Biochemist: A phenylalanine on a helix marks this site on our target, a STAS domain-containing protein from Hyphomonas sp. The binder is a nanobody, and numbering runs sequentially along each chain.

The target: MTDLEAANSLVLETDLGAKAVAGLQAALLARRGRAIVIDARNVGHIGGGCLQLLLSAKLTWESDVQSFNLVSPSQTMIQALEFTGLDKAFSEEQGAIQ

The starting nanobody: QVQLQESGGGLVQAGGSLRLSCAASGYSVSDYIMGWYRQAPGKEREFVAAIFTDGITIYADSVKGRFTISRDNAKNTVYLQMNSLKPEDTAVYYCAANRDSPPFNLYWGQGTQVTVSS

Predicted complex (target, then binder):
């Protein structure tokens, strides 16, 4: 049983290149209004557009005072986040961080 | 071997501009996420800007609106245009490259010093 089965969730697709931006944006907007869990285990390629969209979404959920959790990042996702200095921004989880 | 060589650093007055260059050899810059990092004395290396293979750019908040990363595929070179420079921008600037999919290989340049005087 994964966290995705317990909450409002979105499983990211394997190819998050430029062509995936519109679809990812629509999927995020459809889930706005409550806490979200983003599962990144399948990501094999991520472009700047999709990465920027995920950051924008994280800031939006924070402004909504709703949690935004990126879970199970693939090595591709980890490498992209670390290379752009976003790894700490996405490493925060629900307020149980102690 | 893949090599990155930075140039264009130097001493500049606050409010001034510099353009850094990163010439790459051993691969095409269009196949990699290219980035700039900087490290001030006694501080950790920090992200400044990146340009992805799709041409999308990402910037650290501290440089947004002042710095611009760009790429010239014909010259196999990445640039960092730095405007409205502040003393806080003083650091060694490093060019970096990584792939956006496996296999990953992170490459670093040797760095170029930027010093911004008051």
């Amino acid at each position: 049983m994964t966290d995705l089965e317990a909450a409002n969730s979105l499983v990211l697709e394997t190819d998050l290149g430029a062509k995936a931006v519109a679809g990812l944006q629509a999927a995020l907007l459809a889930r706005r209004g409550r806490a979200i869990v983003i599962d990144a285990r399948n990501v094999g390629h991520i472009g700047g557009g999709c990465l920027q969209l995920l950051l924008s979404a994280k800031l939006t959920w924070e402004s909504d005072v709703q949690s935004f959790n990126l879970v199970s990042p693939s090595q591709t996702m980890i490498q992209a986040l670390e290379f752009t200095g976003l790894d700490k921004a996405f490493s925060e989880e629900q307020g149980a961080i102690q | 071997q893949v090599q990155l060589q930075e140039s264009g650093g130097g001493l500049v007055q606050a409010g001034g501009s510099l353009r850094l260059s990163c010439a790459a050899s051993g691969y095409s810059v269009s196949d990699y996420i290219m980035g700039w990092y900087r490290q001030a004395p006694g501080k950790e290396r920090e992200f400044v800007a990146a340009i992805f293979t799709d041409g999308i750019t990402i910037y650290a908040d501290s440089v947004k609106g002042r710095f611009t990363i760009s790429r010239d595929n014909a010259k196999n070179t990445v640039y960092l245009q730095m405007n409205s420079l502040k003393p806080e921008d003083t650091a060694v600037y490093y060019c970096a490259a990584n792939r956006d999919s496996p296999p990953f290989n992170l490459y670093w340049g040797q760095g170029t010093q930027v010093t911004v005087s008051s």

How do they meet?

Structural biologist: Every structure and outcome here is a computed prediction, so real binding may differ. That phenylalanine, target Phe83, lies among the binder's Ile33, Phe47, Ala96, Asn98 and Leu106. CDR2 covers the target's glycine run, Gly47 to Gly49, and nearby Leu51, while CDR3 reaches target His45, Gln75, Thr76 and Gln79. This design is our initial baseline.

Biochemist: The first variant is A97P/P102S, in CDR3. Ala97 grazes target Phe83, and Pro102 grazes Gly44 and Thr76. What happens?

Structural biologist: It scores far below the baseline, with no reliable binding arrangement. Proline restricts the backbone, so adding one and removing another may reshape the loop, but neither substitution can be blamed alone.

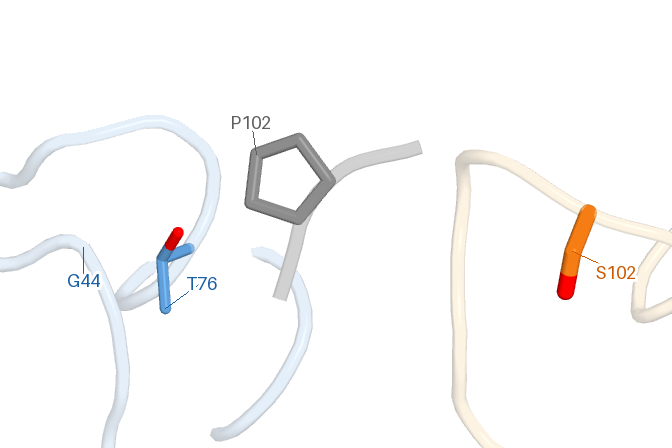
P102S overlaid on the earlier pose near target Gly44 and Thr76, with the old side chain gray, the new one orange and target residues blue. Dashes in these pictures mark polar contacts in a single prediction; a bond that most other predictions lack is treated as absent in the text.

Biochemist: What about T53L in CDR2, where the threonine just brushes target His45?

Structural biologist: Predicted affinity is about the same, and the baseline stays. Leucine finds no lasting contact, and binder Asp54 stops resting on target Gly47. Position 53 seems to contribute little.

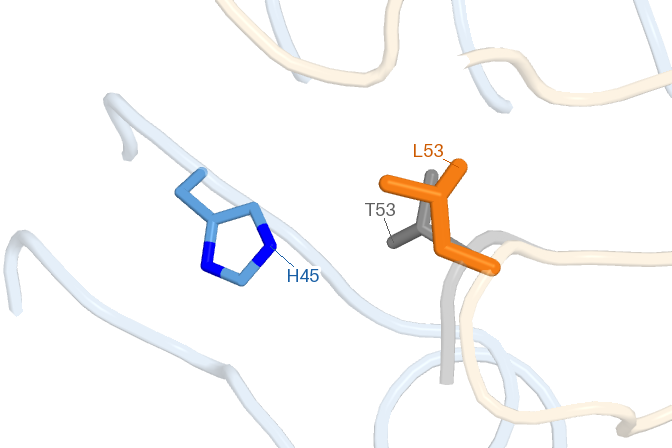
T53L beside target His45.

Biochemist: Also in CDR2, Ile56 lies against target Gly48 and Gln52. How does I56L fare?

Structural biologist: It is expected to be a much weaker binder. Leucine keeps Gly48 but loses Gln52, and binder Asp54 loses its packing against target Gly47. Branching farther from the backbone may be an awkward shape beside the glycine run.

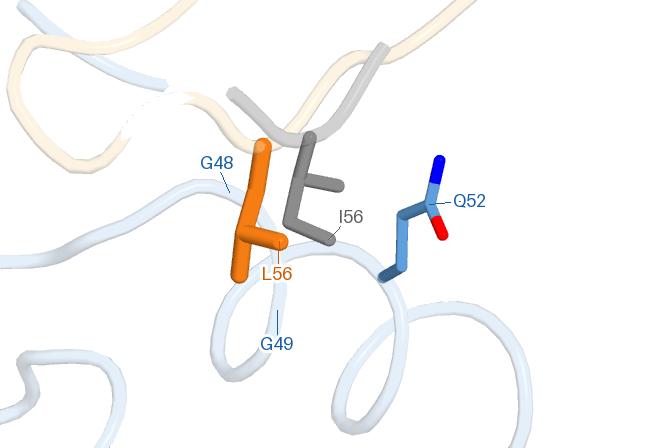
I56L with target Gly48, Gly49 and Gln52.

Biochemist: In CDR1, Ile33 touches target Phe83. What does I33W do?

Structural biologist: It is expected to enhance affinity, and becomes the baseline. Tryptophan keeps Phe83 and extends to target Gln79 and Ala80. Binder Ala50 now meets Phe83 and binder Ile58 meets target Gln52, although binder Asp100 loses its hydrogen bond to His45. The broad indole ring probably covers helix surface that isoleucine cannot reach.

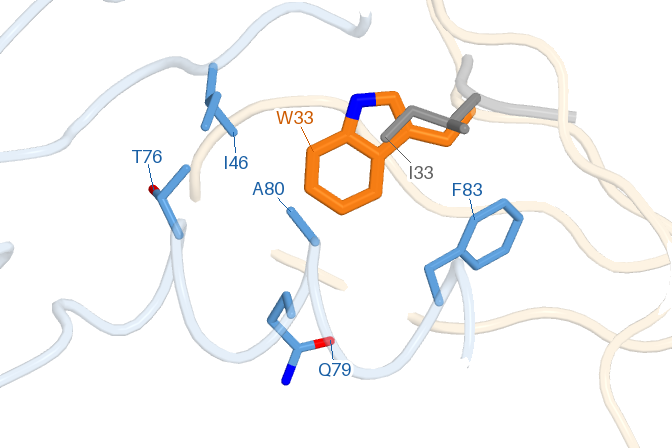
I33W with target Ile46, Thr76, Gln79, Ala80 and Phe83.

Biochemist: In this baseline, binder Ile56 rests only on target Gly48. And with I56A?

Structural biologist: That scores above the baseline and is carried forward. Alanine still touches Gly48, and binder Phe52 gains target Ala80. A methyl group appears sufficient here, and may let CDR2 settle closer. Since alanine also lacks the Gln52 contact, its loss is an unlikely explanation for the leucine result.

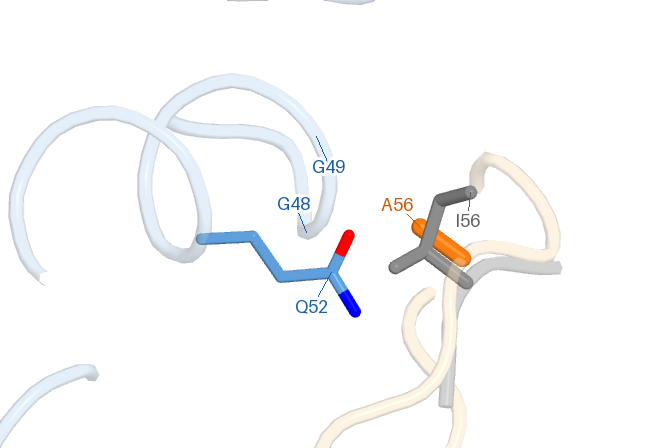
I56A with target Gly48, Gly49 and Gln52.

Biochemist: Arg99 in CDR3 has no persistent partner on the target. What comes of R99S?

Structural biologist: It scores level with the baseline and is not kept. Serine finds no partner either, which may explain the indifference, though binder Tyr37 loses its packing against target Phe83.

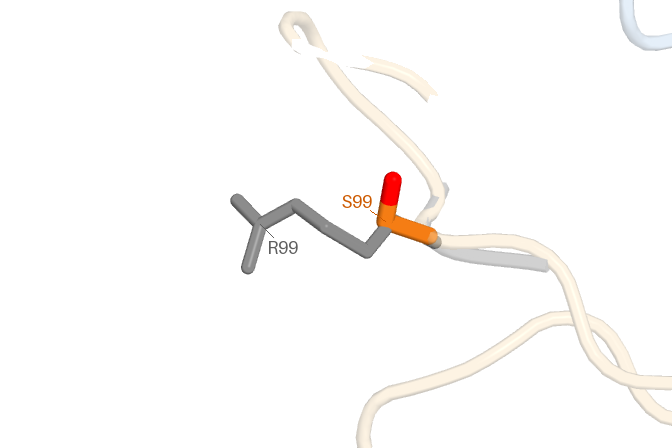
R99S, with no target residue near enough to draw.

Biochemist: Ala50 in CDR2 sits against target Phe83. How about A50W?

Structural biologist: It is expected to reduce affinity sharply. The complex can no longer be placed with confidence, so there are no new contacts to read. My inference is that an indole overfills the space beside Phe83.

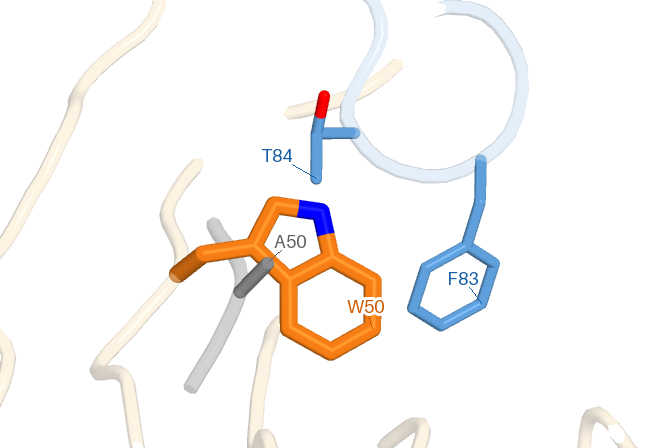
A50W with target Phe83 and Thr84.

Biochemist: Phe52, in the same loop, spans target Gly47, Gly48, Leu51, Ala80 and Thr84. What is predicted for F52Y?

Structural biologist: A much weaker binder, with no dependable docking geometry. Tyrosine adds only a hydroxyl, which suggests that the ring's tip lies in a snug space where a polar group lacks room or a partner.

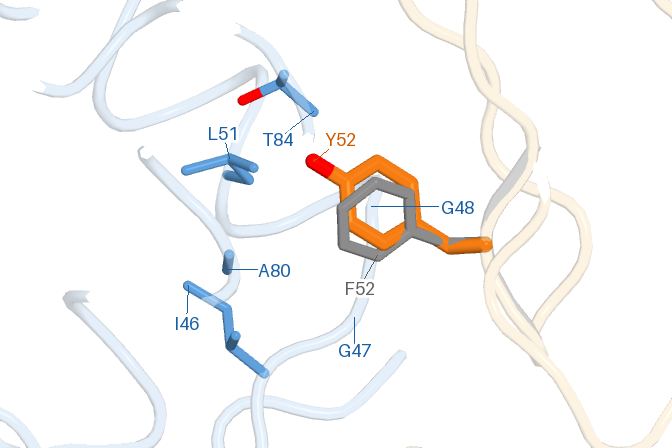
F52Y overlaid on the earlier pose, near target Gly47, Gly48, Leu51, Ala80 and Thr84.

Biochemist: Take A50L/N98I. Both original residues touch target Phe83, and Asn98, in CDR3, also hydrogen bonds to target Gln79.

Structural biologist: The pair scores far below the baseline and yields no trustworthy complex. Leucine may crowd Phe83, and isoleucine's side chain cannot make the hydrogen bond, but this variant does not separate those effects.

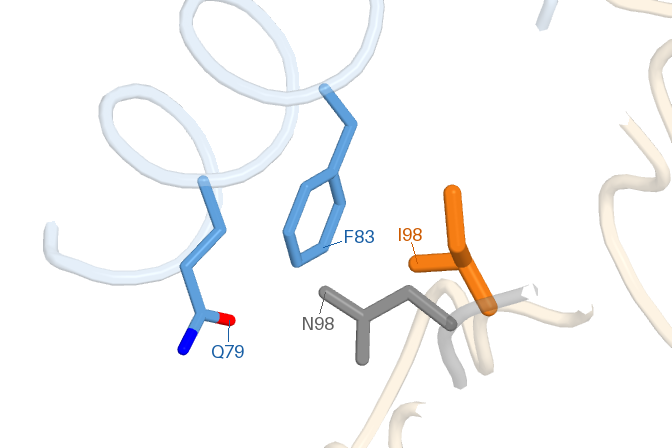
N98I with target Gln79 and Phe83.

Biochemist: And A50V alone, replacing that methyl against target Phe83?

Structural biologist: It is expected to reduce affinity greatly. Valine touches target Phe83 and Thr84, and binder Phe47 gains Gly85, while binder Phe52 loses Ala80. The added contacts do not explain the drop. Even modest bulk here may wedge the surfaces apart, which would fit the tryptophan and leucine variants too.

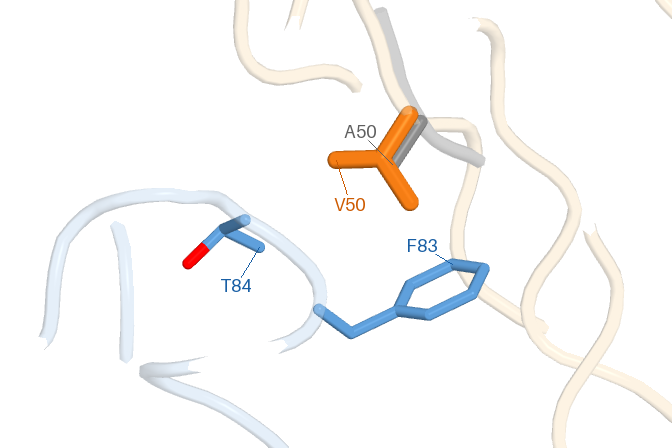
A50V with target Phe83 and Thr84.

Biochemist: What of W33A/N98L? Binder Trp33 covers target Gln79, Ala80 and Phe83, while Asn98 bonds to Gln79 and leans on Phe83.

Structural biologist: It is expected to be a far weaker binder. Ala33 retains only Phe83, Leu98 touches Gln79 and Phe83 without the hydrogen bond, and binder Phe52 loses Ala80. Both the lost ring surface and the lost polar contact could contribute.

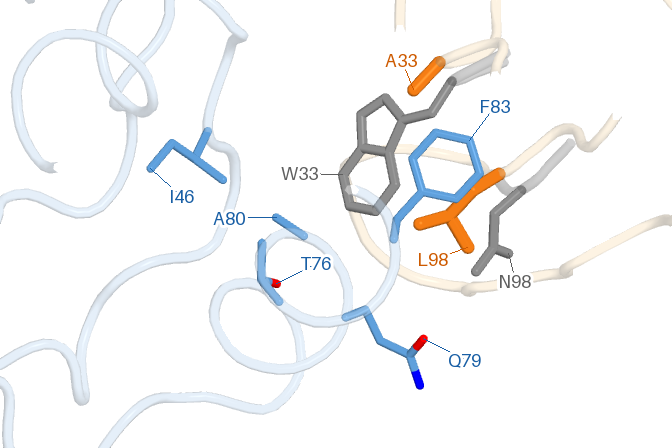
W33A/N98L with target Ile46, Thr76, Gln79, Ala80 and Phe83.

Biochemist: Then A96T/D100G, in CDR3. Ala96 contacts target Phe83, and Asp100 now only skims His45 and Thr76.

Structural biologist: This is expected to be a stronger binder, and both substitutions enter the baseline. Thr96 stays on Phe83, and Gly100 skims Thr76. Binder Trp33 gains target Ile46 and Thr76, while binder Phe47 loses Phe83 and Phe52 loses Ala80. The loop may adjust to seat the tryptophan more fully, though neither substitution can take sole credit.

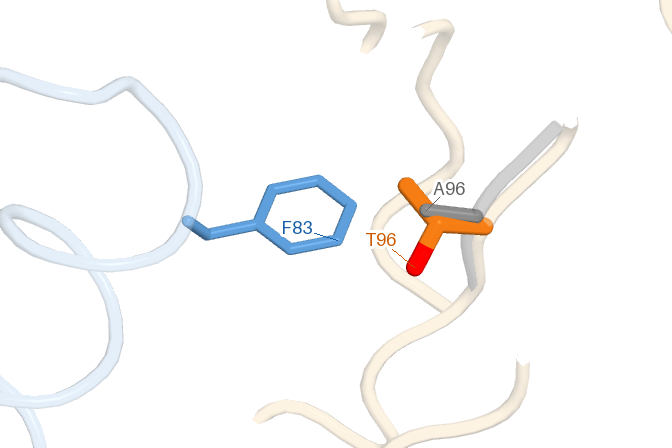
A96T beside target Phe83.

Biochemist: Asp54 in CDR2 rests on target Gly47 and hydrogen bonds to the backbone of Gly48 and Gly49. What follows from D54G?

Structural biologist: It scores far below the baseline, and the binder's placement becomes uncertain. Those glycines begin a helix, where exposed backbone NH groups suit a carboxylate. Removing the side chain probably removes an anchor that caps the helix.

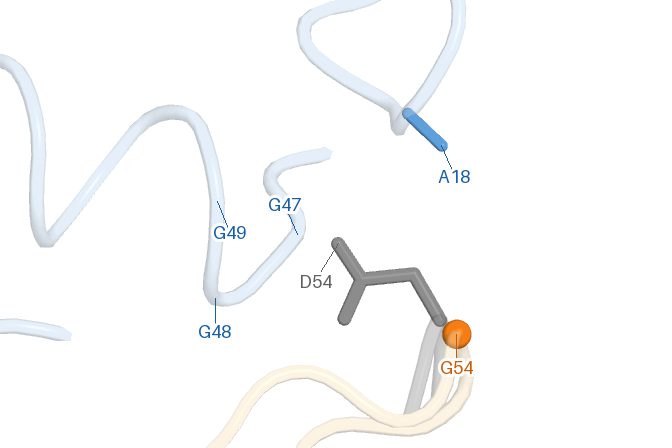
D54G overlaid on the earlier pose, near target Ala18, Gly47, Gly48 and Gly49.

Biochemist: And N98D, where the binder's asparagine bonds to target Gln79 and touches Phe83?

Structural biologist: It is expected to reduce affinity. Aspartate keeps Phe83 but loses the hydrogen bond, and binder Trp33 loses target Thr76. Asparagine's amide can donate a hydrogen bond, unlike the aspartate, leucine or isoleucine side chain, and that may be what this position needs.

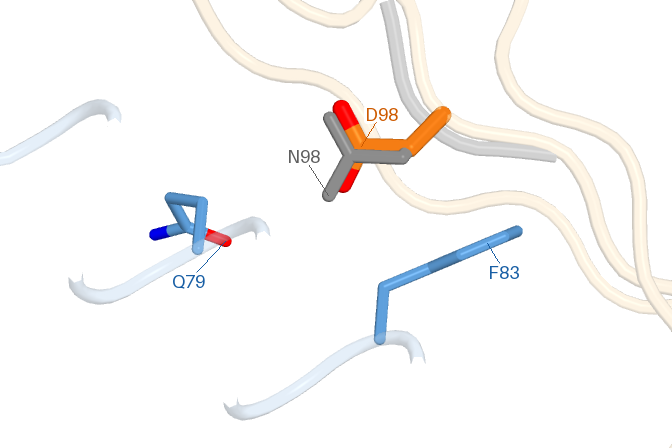
N98D with target Gln79 and Phe83.

Biochemist: Binder Phe52 now lies across target Gly47, Gly48, Leu51 and Thr84. How does F52T compare?

Structural biologist: It scores far below the baseline. Threonine reaches only Gly48. Binder Trp33 trades target Ile46, Thr76 and Gln79 for Leu51 and Thr84, and binder Phe47 gains Gly85. The tryptophan seems to slide toward the vacancy at the cost of its own contacts.

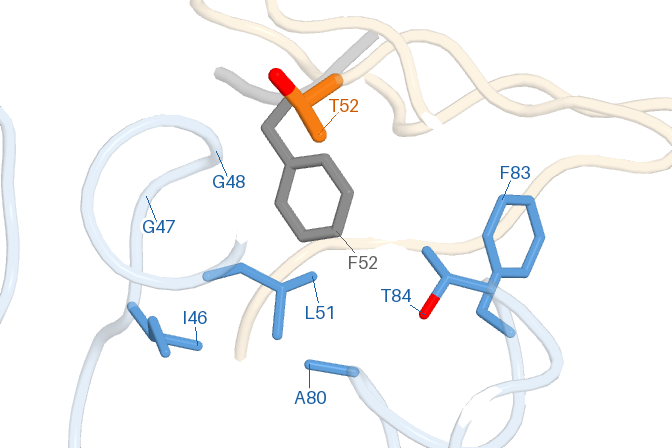
F52T with target Gly47, Gly48, Leu51, Phe83 and Thr84.

Biochemist: What about F52L, starting from those same contacts?

Structural biologist: A large loss of affinity is expected. Leucine holds target Gly47 and Gly48 but misses Leu51 and Thr84. Binder Trp33 loses Ile46 and Thr76, and Tyr37 loses its packing on Phe83, though Phe47 gains Gly85. Hydrophobicity alone appears insufficient without the ring's flatness and reach.

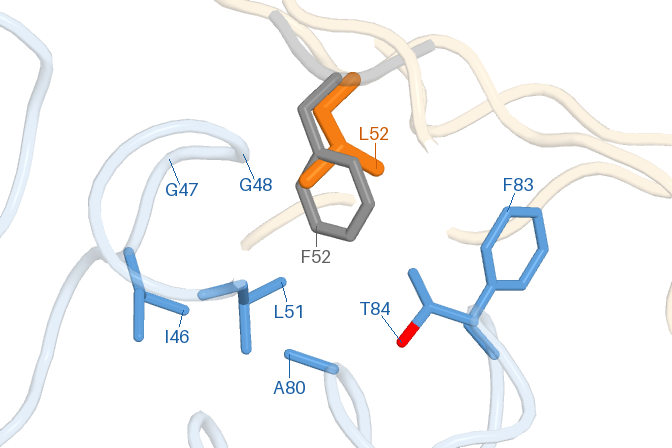
F52L with target Gly47, Gly48, Leu51, Phe83 and Thr84.

Biochemist: Binder Ala56 touches target Gly48. What does A56D bring?

Structural biologist: It is expected to be a weaker binder. Asp56 touches target Ala18, Gly47 and Gly48 and bonds to the Gly49 backbone. However, binder Asp54 loses its Gly47 contact and its bond to Gly48, and Trp33 loses Ile46. The neighbouring carboxylates may repel each other and compete for the same helix end.

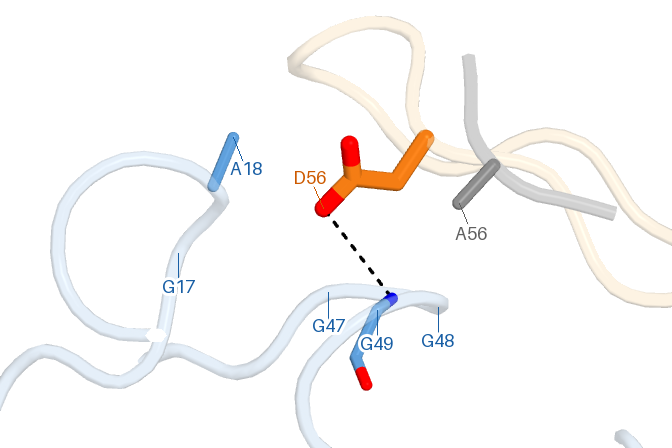
A56D with target Ala18, Gly47, Gly48 and Gly49.

Biochemist: Consider I58T/G100A. Ile58 in CDR2 lies against target Leu51 and Thr84, and binder Gly100 brushes Thr76.

Structural biologist: That variant scores far below the baseline. Thr58 exchanges its packing for a hydrogen bond to target Gln52, while Ala100 lightly touches Gly44, His45 and Thr76. Lost nonpolar contact is a plausible cause, but so is a less flexible CDR3.

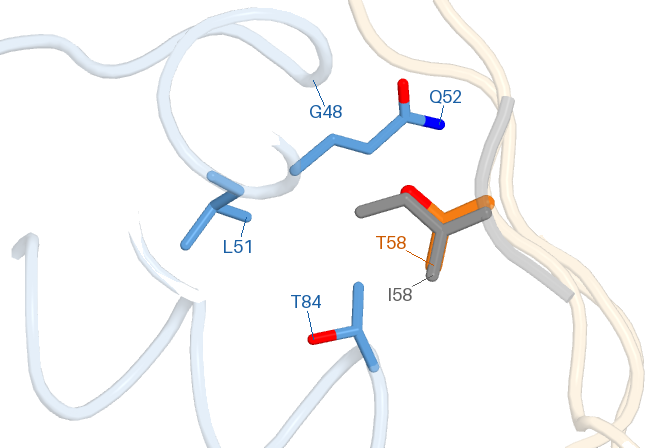
I58T with target Gly48, Leu51, Gln52 and Thr84.

Biochemist: Phe104 in CDR3 covers target Gln75, Thr76 and Gln79. What happens with F104W?

Structural biologist: Expected affinity is essentially unchanged, so phenylalanine stays. Tryptophan covers the same residues, while binder Trp33 loses Thr76. This patch seems to accept either ring.

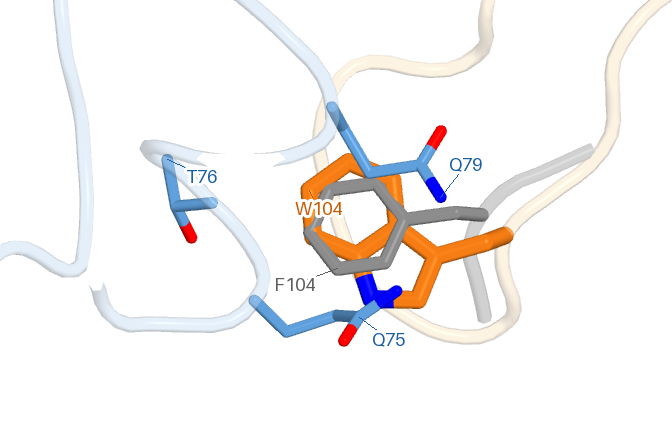
F104W with target Gln75, Thr76 and Gln79.

Biochemist: Which design comes out best overall?

Structural biologist: The one carrying I33W/I56A/A96T/D100G. It scores far above the starting nanobody, and its interface is confidently predicted.

Its sequence: QVQLQESGGGLVQAGGSLRLSCAASGYSVSDYWMGWYRQAPGKEREFVAAIFTDGATIYADSVKGRFTISRDNAKNTVYLQMNSLKPEDTAVYYCTANRGSPPFNLYWGQGTQVTVSS

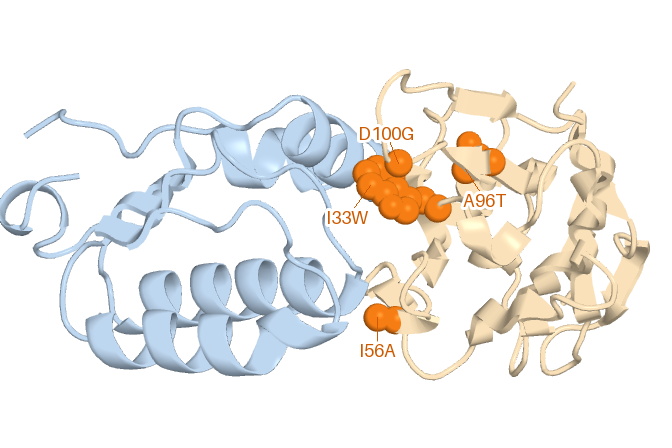
The final complex, with the target pale blue, the binder pale orange and side chains that differ from the start as orange spheres.

Biochemist: So what does this target want from a binder?

Structural biologist: The predictions favor enclosing target Phe83 with binder Trp33, Tyr37, Ala50, Thr96, Asn98 and Leu106. Size matters locally: a broad aromatic suits position 33, while position 50 does best as alanine. Asn98 supplies an amide for target Gln79, and either phenylalanine or tryptophan at 104 covers the adjoining helix surface.

At the target's glycine run, they favor binder Phe52 for its flat nonpolar ring, Asp54 for the exposed backbone, and a small, uncharged Ala56. Binder Ile58 adds nonpolar contact with target Leu51 and Thr84, although its contribution, like those of Thr96 and Gly100, is seen only in paired substitutions.

They argue against bulk at binder position 50, a smaller or hydroxylated side chain at 52, losing the carboxylate at 54, leucine or aspartate at 56, and giving up the amide at 98. A new contact is not expected to help if it displaces the ones that seat the nanobody.